How does a protein grip a surface where exposed acids lie right beside greasy side chains? The acids need charged or polar partners to replace the water they lose, while the nonpolar groups need a close-fitting cover. This was the problem posed by the molybdopterin synthase sulfur carrier subunit from a Hyphomonadaceae bacterium, and the binder set against it was an antibody Fv.

The target sequence was: MAQFNVEIELYGAFRDFQQSGNIMLRLPIGANLAAIKAEFIAALKSHDPEFDSEALVEVSAFADDCTILGANYSLAGDAKLAILPPVNGG

The starting design was: VH: QVQLQQSGPGLVKPSQTLSLTCTVAGGSVSSSDDPWSWIRQPAGKGLEWIGRIRYGRPTNYNPSLKSRVTISVDTSKNQFSLRLSSVTAEDTAVYYCARDLRLDFGTPPDEEVWGKGTTVTVSS VL: AIRMTQSPSSLSASVGDRVTITCQASQDVFFVVNWYQQKPGKAPKLLIYVTDNLDTGVPSRFSGSGFGTDFTFTISSLQPEDIATYYCQQLYDGTITFGQGTKLEIK

Modelled complex:
Amino acid sequence: MAQFNVEIELYGAFRDFQQSGNIMLRLPIGANLAAIKAEFIAALKSHDPEFDSEALVEVSAFADDCTILGANYSLAGDAKLAILPPVNGG
Amino acid sequence: QVQLQQSGPGLVKPSQTLSLTCTVAGGSVSSSDDPWSWIRQPAGKGLEWIGRIRYGRPTNYNPSLKSRVTISVDTSKNQFSLRLSSVTAEDTAVYYCARDLRLDFGTPPDEEVWGKGTTVTVSS
Amino acid sequence: AIRMTQSPSSLSASVGDRVTITCQASQDVFFVVNWYQQKPGKAPKLLIYVTDNLDTGVPSRFSGSGFGTDFTFTISSLQPEDIATYYCQQLYDGTITFGQGTKLEIK
Repeated sequence: MAQFNVEIELYGAFRDFQQSGNIMLRLPIGANLAAIKAEFIAALKSHDPEFDSEALVEVSAFADDCTILGANYSLAGDAKLAILPPVNGG
Repeated sequence: QVQLQQSGPGLVKPSQTLSLTCTVAGGSVSSSDDPWSWIRQPAGKGLEWIGRIRYGRPTNYNPSLKSRVTISVDTSKNQFSLRLSSVTAEDTAVYYCARDLRLDFGTPPDEEVWGKGTTVTVSS
Repeated sequence: AIRMTQSPSSLSASVGDRVTITCQASQDVFFVVNWYQQKPGKAPKLLIYVTDNLDTGVPSRFSGSGFGTDFTFTISSLQPEDIATYYCQQLYDGTITFGQGTKLEIK
């Protein structure tokens, strides 16, 4: 099964968990948003043992350079994505 | 700086295929990071996104048009094209090509660029 | 498909007025909503991306806010050159939908 590199750029509060500003994941072809999210949480916990913000991940959006990822997303190659926490007041 | 030149016929008969082409200058259609879109606007009405292509990535289409639309790239001519099959009078509109904004969620990486539009009339 | 409903459909205001346009999505689109200005005979122009970020060269009188389903676009002090039709746009899940537009006129 083909495996791909998935870079997740960290924005807002997520930058507190990794000073490099990103998290690198390995995921198989066809991985959906739920699989990406689960692997991202696992990687954050590995990088920061004090990580306790799974609820923030649940309300945050994953996006590529053009759109928000949703239920129809399926990993088809190496990807550069971002996680975007909610923003208040602009 | 990217510039877009639209070409294609302004008059199409019902049931035929509408074919429009957008030529890119100052950029490359084969860059996998650049999104290229078609958008249309019937006279006096709002904007309707038709679809978006990024070279080497899955093409995204408006679900309401997906059965009739194909967007493709010709790297040798540095062009991307729209084919809309089985047209009716309801497909009469101004058609725009565009390079969409690439999102950089800290700073914008580049500007969005639109073609000037092509008025297409579907009439016997 | 996600519908974006703008309010109002048309608006008339005086120079210097605060103008507010709202956009409601038929489902949660988080915060990736853009705003466009279109002047007669011209292609649309991006003003605001990702809810509240001004595009390069856009005057600071323009602003945006929102999350989830409810989004707001504001002109803090209307100028004569702001006569246009304004559109919101969502980019959720690989599809793009525009609102139906708000035509803004000066009294």

Every statement about binding here is a prediction from a modelled interface, with structures and outcomes alike computed rather than measured. Binder residues carry the prefix VH or VL, and numbering runs sequentially along each chain instead of following an antibody scheme.

In the starting model, the two chains shared a long target loop. VH R54, VH R57 and VH R102 formed salt bridges with target D65, while the third VL loop made hydrogen bonds along the stretch from target T67 to N72. Nearby, VH F105 lay against a largely nonpolar patch formed by target Y11, A63, A82 and L84. In each round, a script made replacements in the best design so far, called the reference, and the variant was compared with it.

Round 1 introduced VH L101R and VH L103M. With these replacements, the binder was predicted to hold the target less tightly. VH L101 had only grazed target D65, whereas VH L103 had rested against target D65 and C66 and shared a backbone hydrogen bond with D65. The variant could not be placed reliably on the target, so its contacts were unknown. An extra arginine may have crowded an already basic region, or methionine may have fitted less well than the branched leucine.

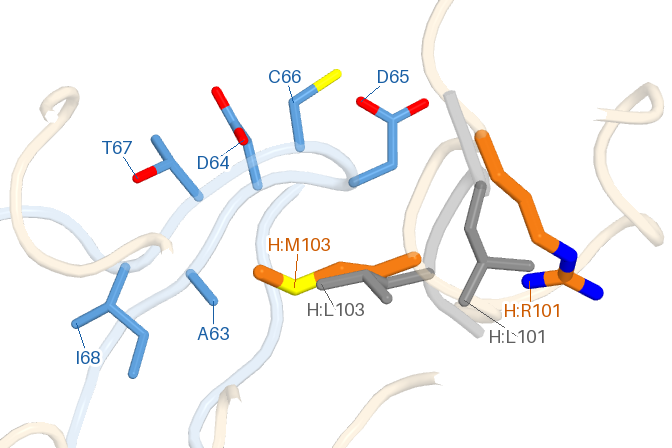
VH L103M and VH L101R are shown beside target residues A63 to I68, with old side chains in gray, new ones in orange and the target's residues in blue. Dashes in these pictures mark polar contacts in a single prediction; a bond that most other predictions lack is treated as absent in the text.

In round 2, the combination of VH R54Y and VH F105Y hurt predicted binding. VH R54 had formed salt bridges with target D64 and D65, and VH F105 had covered the nonpolar patch. No dependable model of the new complex emerged, but chemistry suggested two possible costs. Tyrosine could not supply the charge of arginine, and in place of phenylalanine it brought a hydroxyl that might have been buried without a partner.

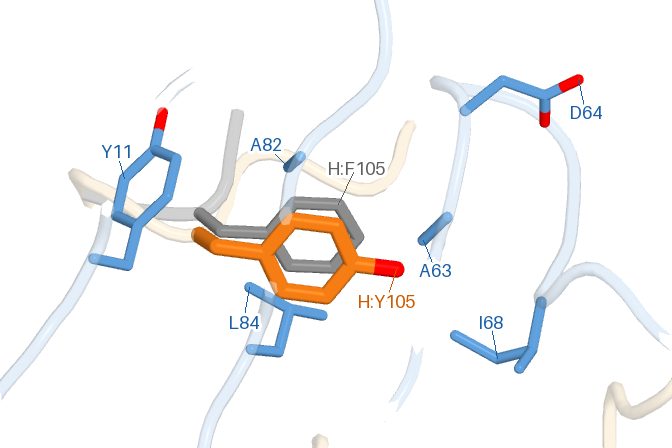
VH F105Y is shown with target Y11, A63, A82 and L84.

Round 3 tested VH L103P. Taken alone, this replacement was predicted to loosen the binder's hold relative to the reference. The leucine had provided both side-chain contact and a backbone hydrogen bond to target D65. Proline has no amide hydrogen and restricts the backbone, so it may have disturbed that pairing as well as shrinking the contact. This remained an inference, because the variant's position on the target was uncertain.

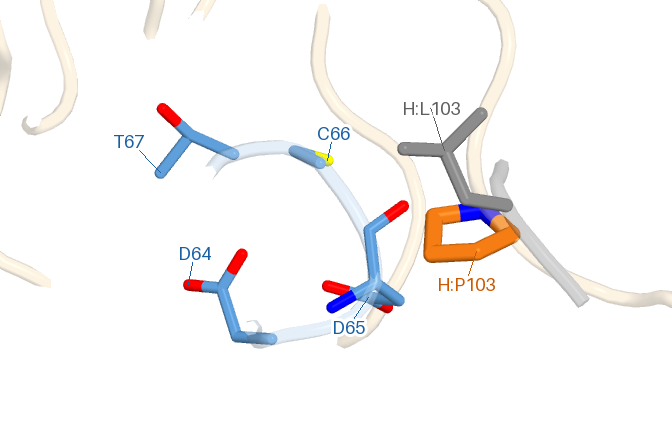
VH L103P is laid onto the earlier design's pose, next to target D64, D65, C66 and T67.

Round 4 paired VH D33K with VL F31M, and the modelled interaction was undermined as a result. VH D33 had sat near the like charge of target D65, and VL F31 had leaned on target L84. Reversing a repulsive charge looks attractive on paper, but the lysine would have joined several arginines already gathered around the same acid. Without a trustworthy structure, the loss could not be assigned to either replacement.

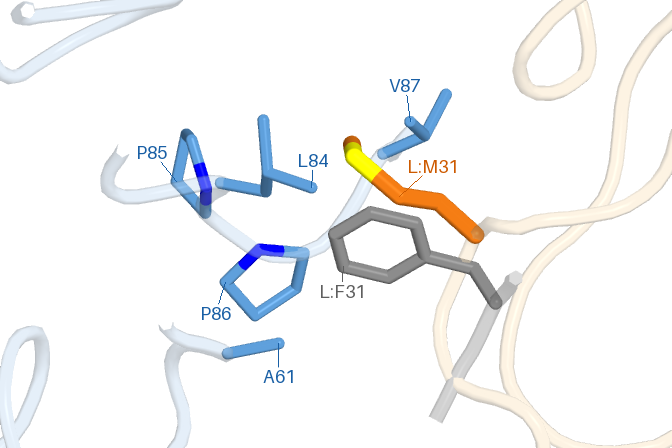
VL F31M is shown near target A61, L84, P85, P86 and V87.

Round 5 brought VH G106D and VL Y92H. With this pair, the binder appeared in the model to bind more tightly. VH G106 had hardly reached target Y11, but the aspartate lay against that residue and formed a salt bridge with target R15. VL H92 kept the contact that tyrosine had made with target I68, while elsewhere VH R54 lost its bridge to target D64. The new charge pair was a plausible source of the gain, although neither replacement was tested separately. Both were carried into the new reference.

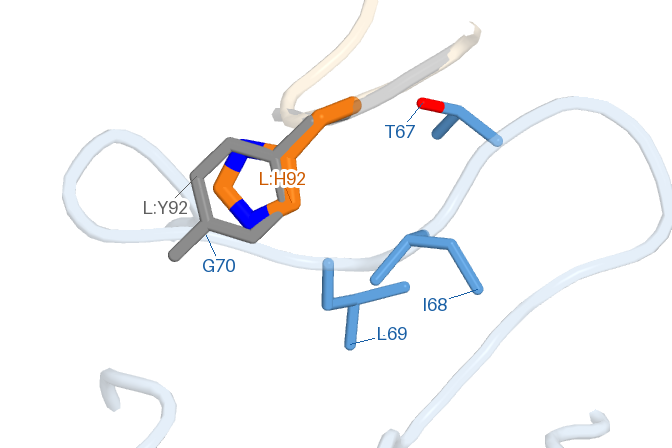
VL Y92H is shown beside target T67, I68, L69 and G70.

In round 6, the change to VL L91S and VL H92W hurt predicted binding severely. The backbone of VL L91 had made hydrogen bonds with target T67 and I68, and VL H92 had touched I68. The variant found no convincing placement. Backbone bonds depend on the side chains that shape a loop, so a small serine next to a bulky tryptophan may have pulled this segment out of register.

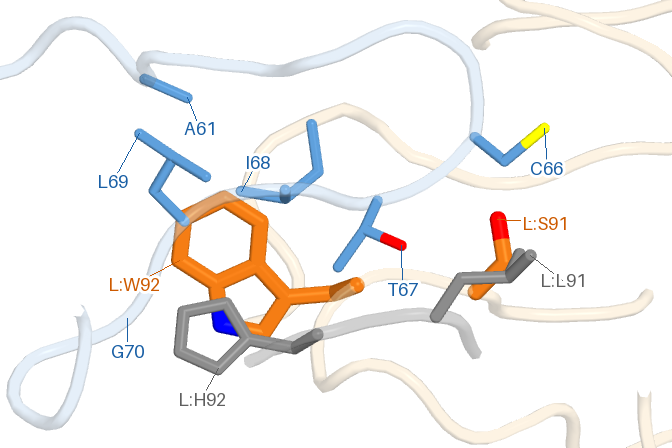
VL H92W and VL L91S are shown with target A61 and the stretch from C66 to G70.

Round 7 tried VH R54W and VL F30W. Taken together, they gave a variant expected to bind far less tightly than the reference. VH R54 had paired with target D65 and touched C66, while VL F30 had fitted against target S60, A61 and I68. The new contacts could not be established. As in round 2, an aromatic residue at VH 54 removed a positive charge beside the acidic loop, and the larger ring at VL 30 may also have lacked room.

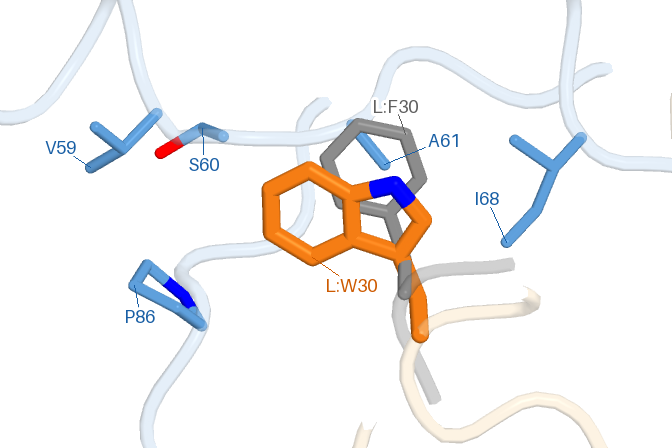
VL F30W is shown among target V59, S60, A61, I68 and P86.

Round 8 returned to VL F31M, this time by itself. Owing to this replacement, the predicted interaction was reinforced. In the reference, VL F31 had touched target L84, P85 and P86. Methionine kept only the L84 contact, but neighbouring VL F30 now reached all of those residues, which suggested that the flexible side chain let the adjacent ring settle differently. VL F31M was kept. The result also cast suspicion on VH D33K in round 4, though the reference had changed in between.

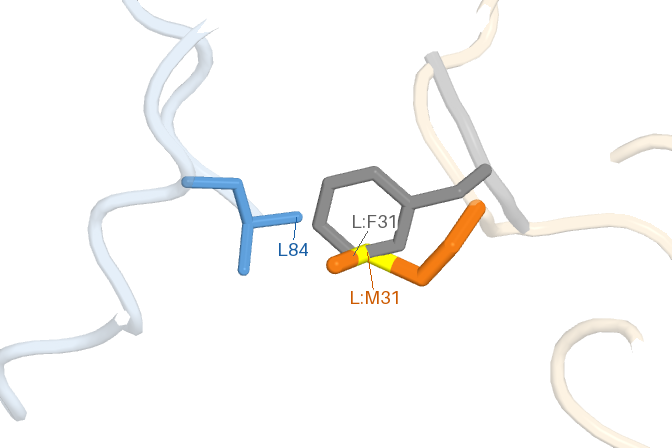
VL F31M is shown beside target L84, with the old binder laid onto the new pose.

Round 9 combined VH T107K and VL I96V. With them, the binder was computed to bind more tightly. Neither position made a lasting contact with the target before or after. Elsewhere, VH D106 ceased to lie near the like charge of target E9, and VL F30 lost its contacts with target L84 and P85. Reduced repulsion may have helped, but the contacts did not clearly explain the gain. Both replacements entered the reference.

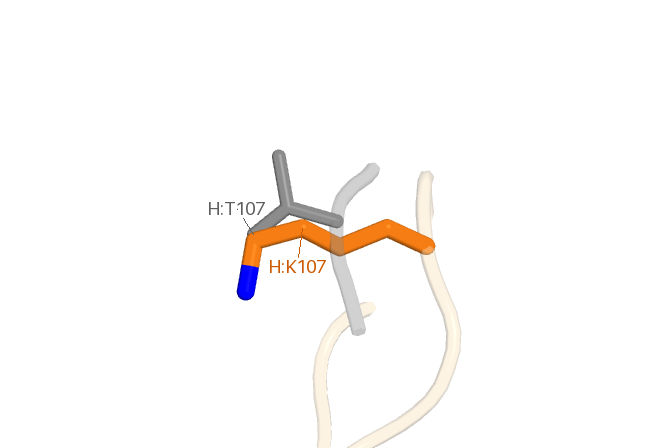
VH T107K is shown with no target residue close enough to be drawn.

In round 10, the VH R57Q and VH D100A change helped predicted binding. By then VH R57 no longer held its original salt bridge, and neither the old nor the new residues engaged the target steadily. The differences appeared on the other chain, where VL L91 gained contact with target C66 and T67, and VL D93 lost a backbone hydrogen bond to T67. An indirect effect on loop shape was possible but unproven. The pair was carried forward.

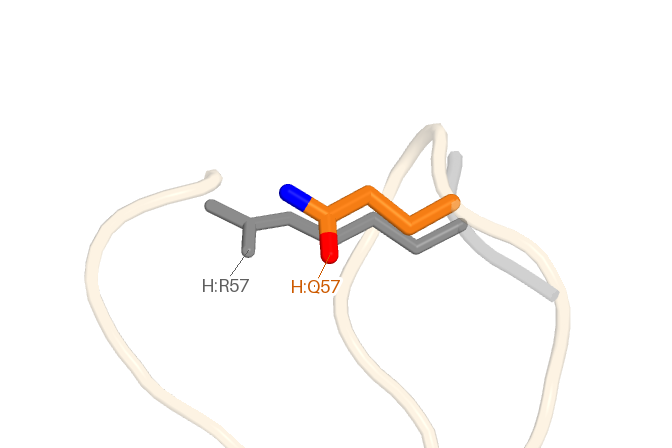
VH R57Q is shown without target residues, since none lies near enough.

Round 11 made the replacements VH R102N and VL F30Y. As a pair, they were predicted to bind the target far less tightly than the reference did. VH R102 had lain against target D65 and formed a salt bridge with it, a role for which asparagine lacked both reach and charge. VL F30 had rested on target S60 and A61, where an added hydroxyl might have been hard to accommodate. The modelled complex was too uncertain to separate these explanations.

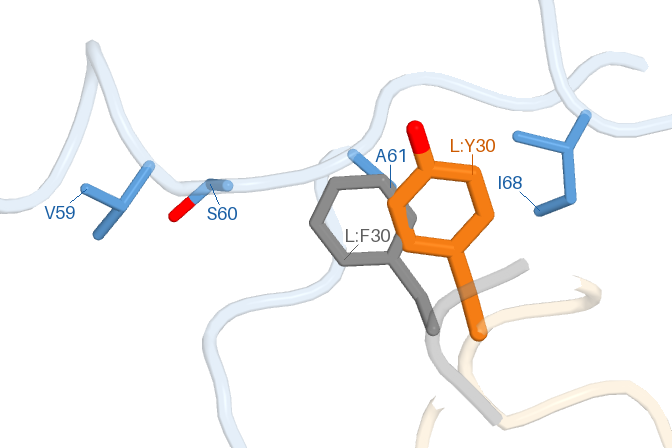
VL F30Y is shown with target V59, S60, A61 and I68.

Round 12 joined VH R102Y to VL G94Y, and the computed interaction was greatly undermined. Once again the charge that VH R102 had offered target D65 was removed. VL G94 had made a backbone hydrogen bond to target T67, and a large ring in place of glycine could have caused a clash or altered the turn. No reliable structure was available to check. Two large losses now implicated the arginine, although each had included another replacement.

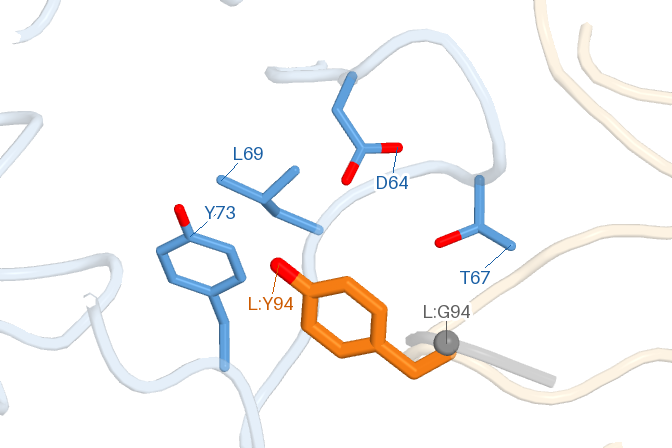
VL G94Y is laid onto the earlier design's pose, near target D64, T67, L69 and Y73.

Round 13 introduced VH P35I and VH F105L. With these, the binder appeared in the model to bind less tightly. VH I35 touched target C66 as proline had. VH L105 still reached target Y11 and L84, but it lost the contacts that phenylalanine had made with A63 and A82. Incomplete coverage of the patch was therefore the more visible explanation. New backbone hydrogen bonds from VL H92 and VL D93 to target T67 did not make up the difference.

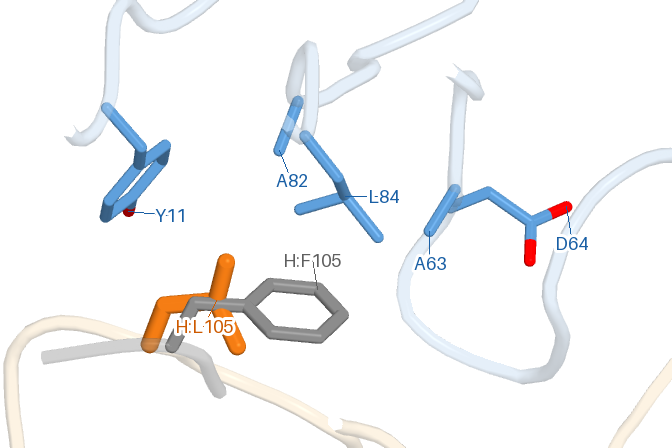
VH F105L is shown against target Y11, A63, A82 and L84.

In round 14, the VL V32I and VL L91H change hurt predicted binding. VL I32 retained the contact with target I68. VL H91 touched target T67 and made a hydrogen bond to the backbone of C66, but the leucine's backbone pairing with target I68 was gone. VL H92 and VL D93 again gained backbone bonds to target T67. The lost pairing may have mattered more than the added bonds, though the extra bulk at VL 32 could also have contributed.

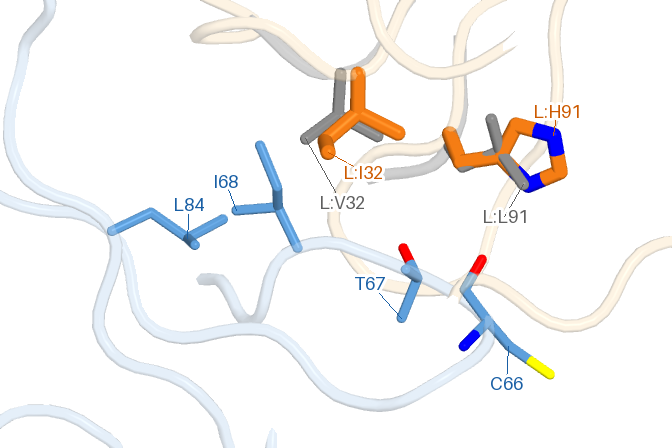
VL L91H and VL V32I are shown with target C66, T67, I68 and L84.

Round 15 tested VH L101I. Taken alone, this variant was predicted to bind about as tightly as the reference. Leucine and isoleucine each merely brushed target D65, so moving the branch point probably changed little that the target could sense. The reference kept its leucine.

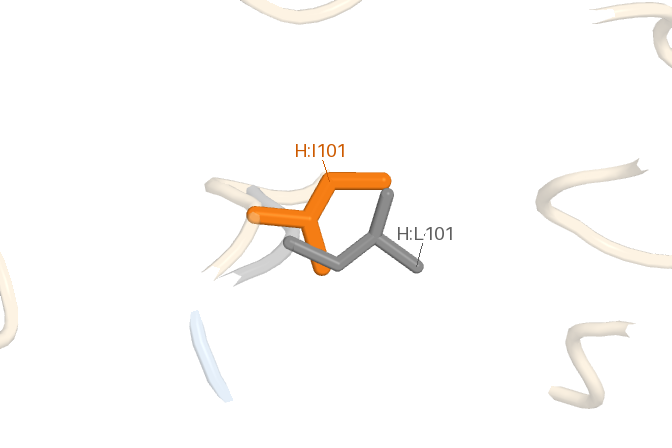
VH L101I is shown with no target residue near enough to appear.

The best design overall was thus the one from round 10, whose predicted binding was far better than that of the start and whose interface was modelled with confidence. It carried VH R57Q, VH D100A, VH G106D and VH T107K, together with VL F31M, VL Y92H and VL I96V.

Its sequence was: VH: QVQLQQSGPGLVKPSQTLSLTCTVAGGSVSSSDDPWSWIRQPAGKGLEWIGRIRYGQPTNYNPSLKSRVTISVDTSKNQFSLRLSSVTAEDTAVYYCARALRLDFDKPPDEEVWGKGTTVTVSS VL: AIRMTQSPSSLSASVGDRVTITCQASQDVFMVVNWYQQKPGKAPKLLIYVTDNLDTGVPSRFSGSGFGTDFTFTISSLQPEDIATYYCQQLHDGTVTFGQGTKLEIK

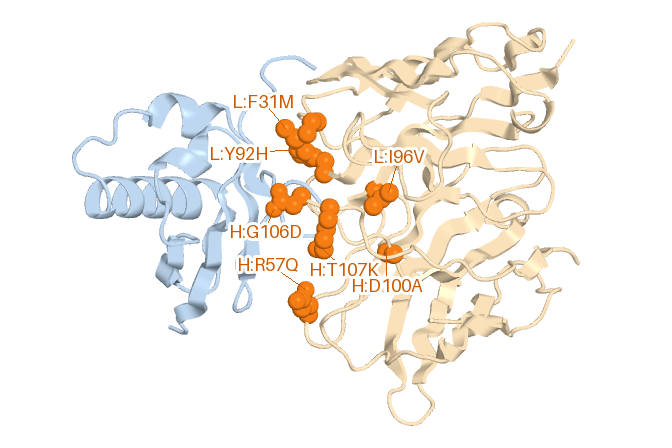
The whole final complex is shown with the target in pale blue, the binder in pale orange and the side chains that differ from the start as orange spheres.

At this site, the predictions favored charges placed against specific partners: arginines at VH 54 and VH 102 for target D65, and an aspartate at VH 106 for target R15. They favored phenylalanine at VH 105 across the nonpolar patch, phenylalanine at VL 30 over target S60 and A61, and a flexible methionine at VL 31 beside target L84. They also favored intact backbone pairing with the target loop, through leucine at VH 103 and through VL 91 to 94, with leucine at one end of that segment and glycine at the other.

The changes to avoid, inferred mostly from paired replacements, were removing those arginines, adding more positive charge near target D65, giving the phenylalanines at VH 105 and VL 30 a hydroxyl or a different size, and putting proline or bulkier rings where the two backbones met.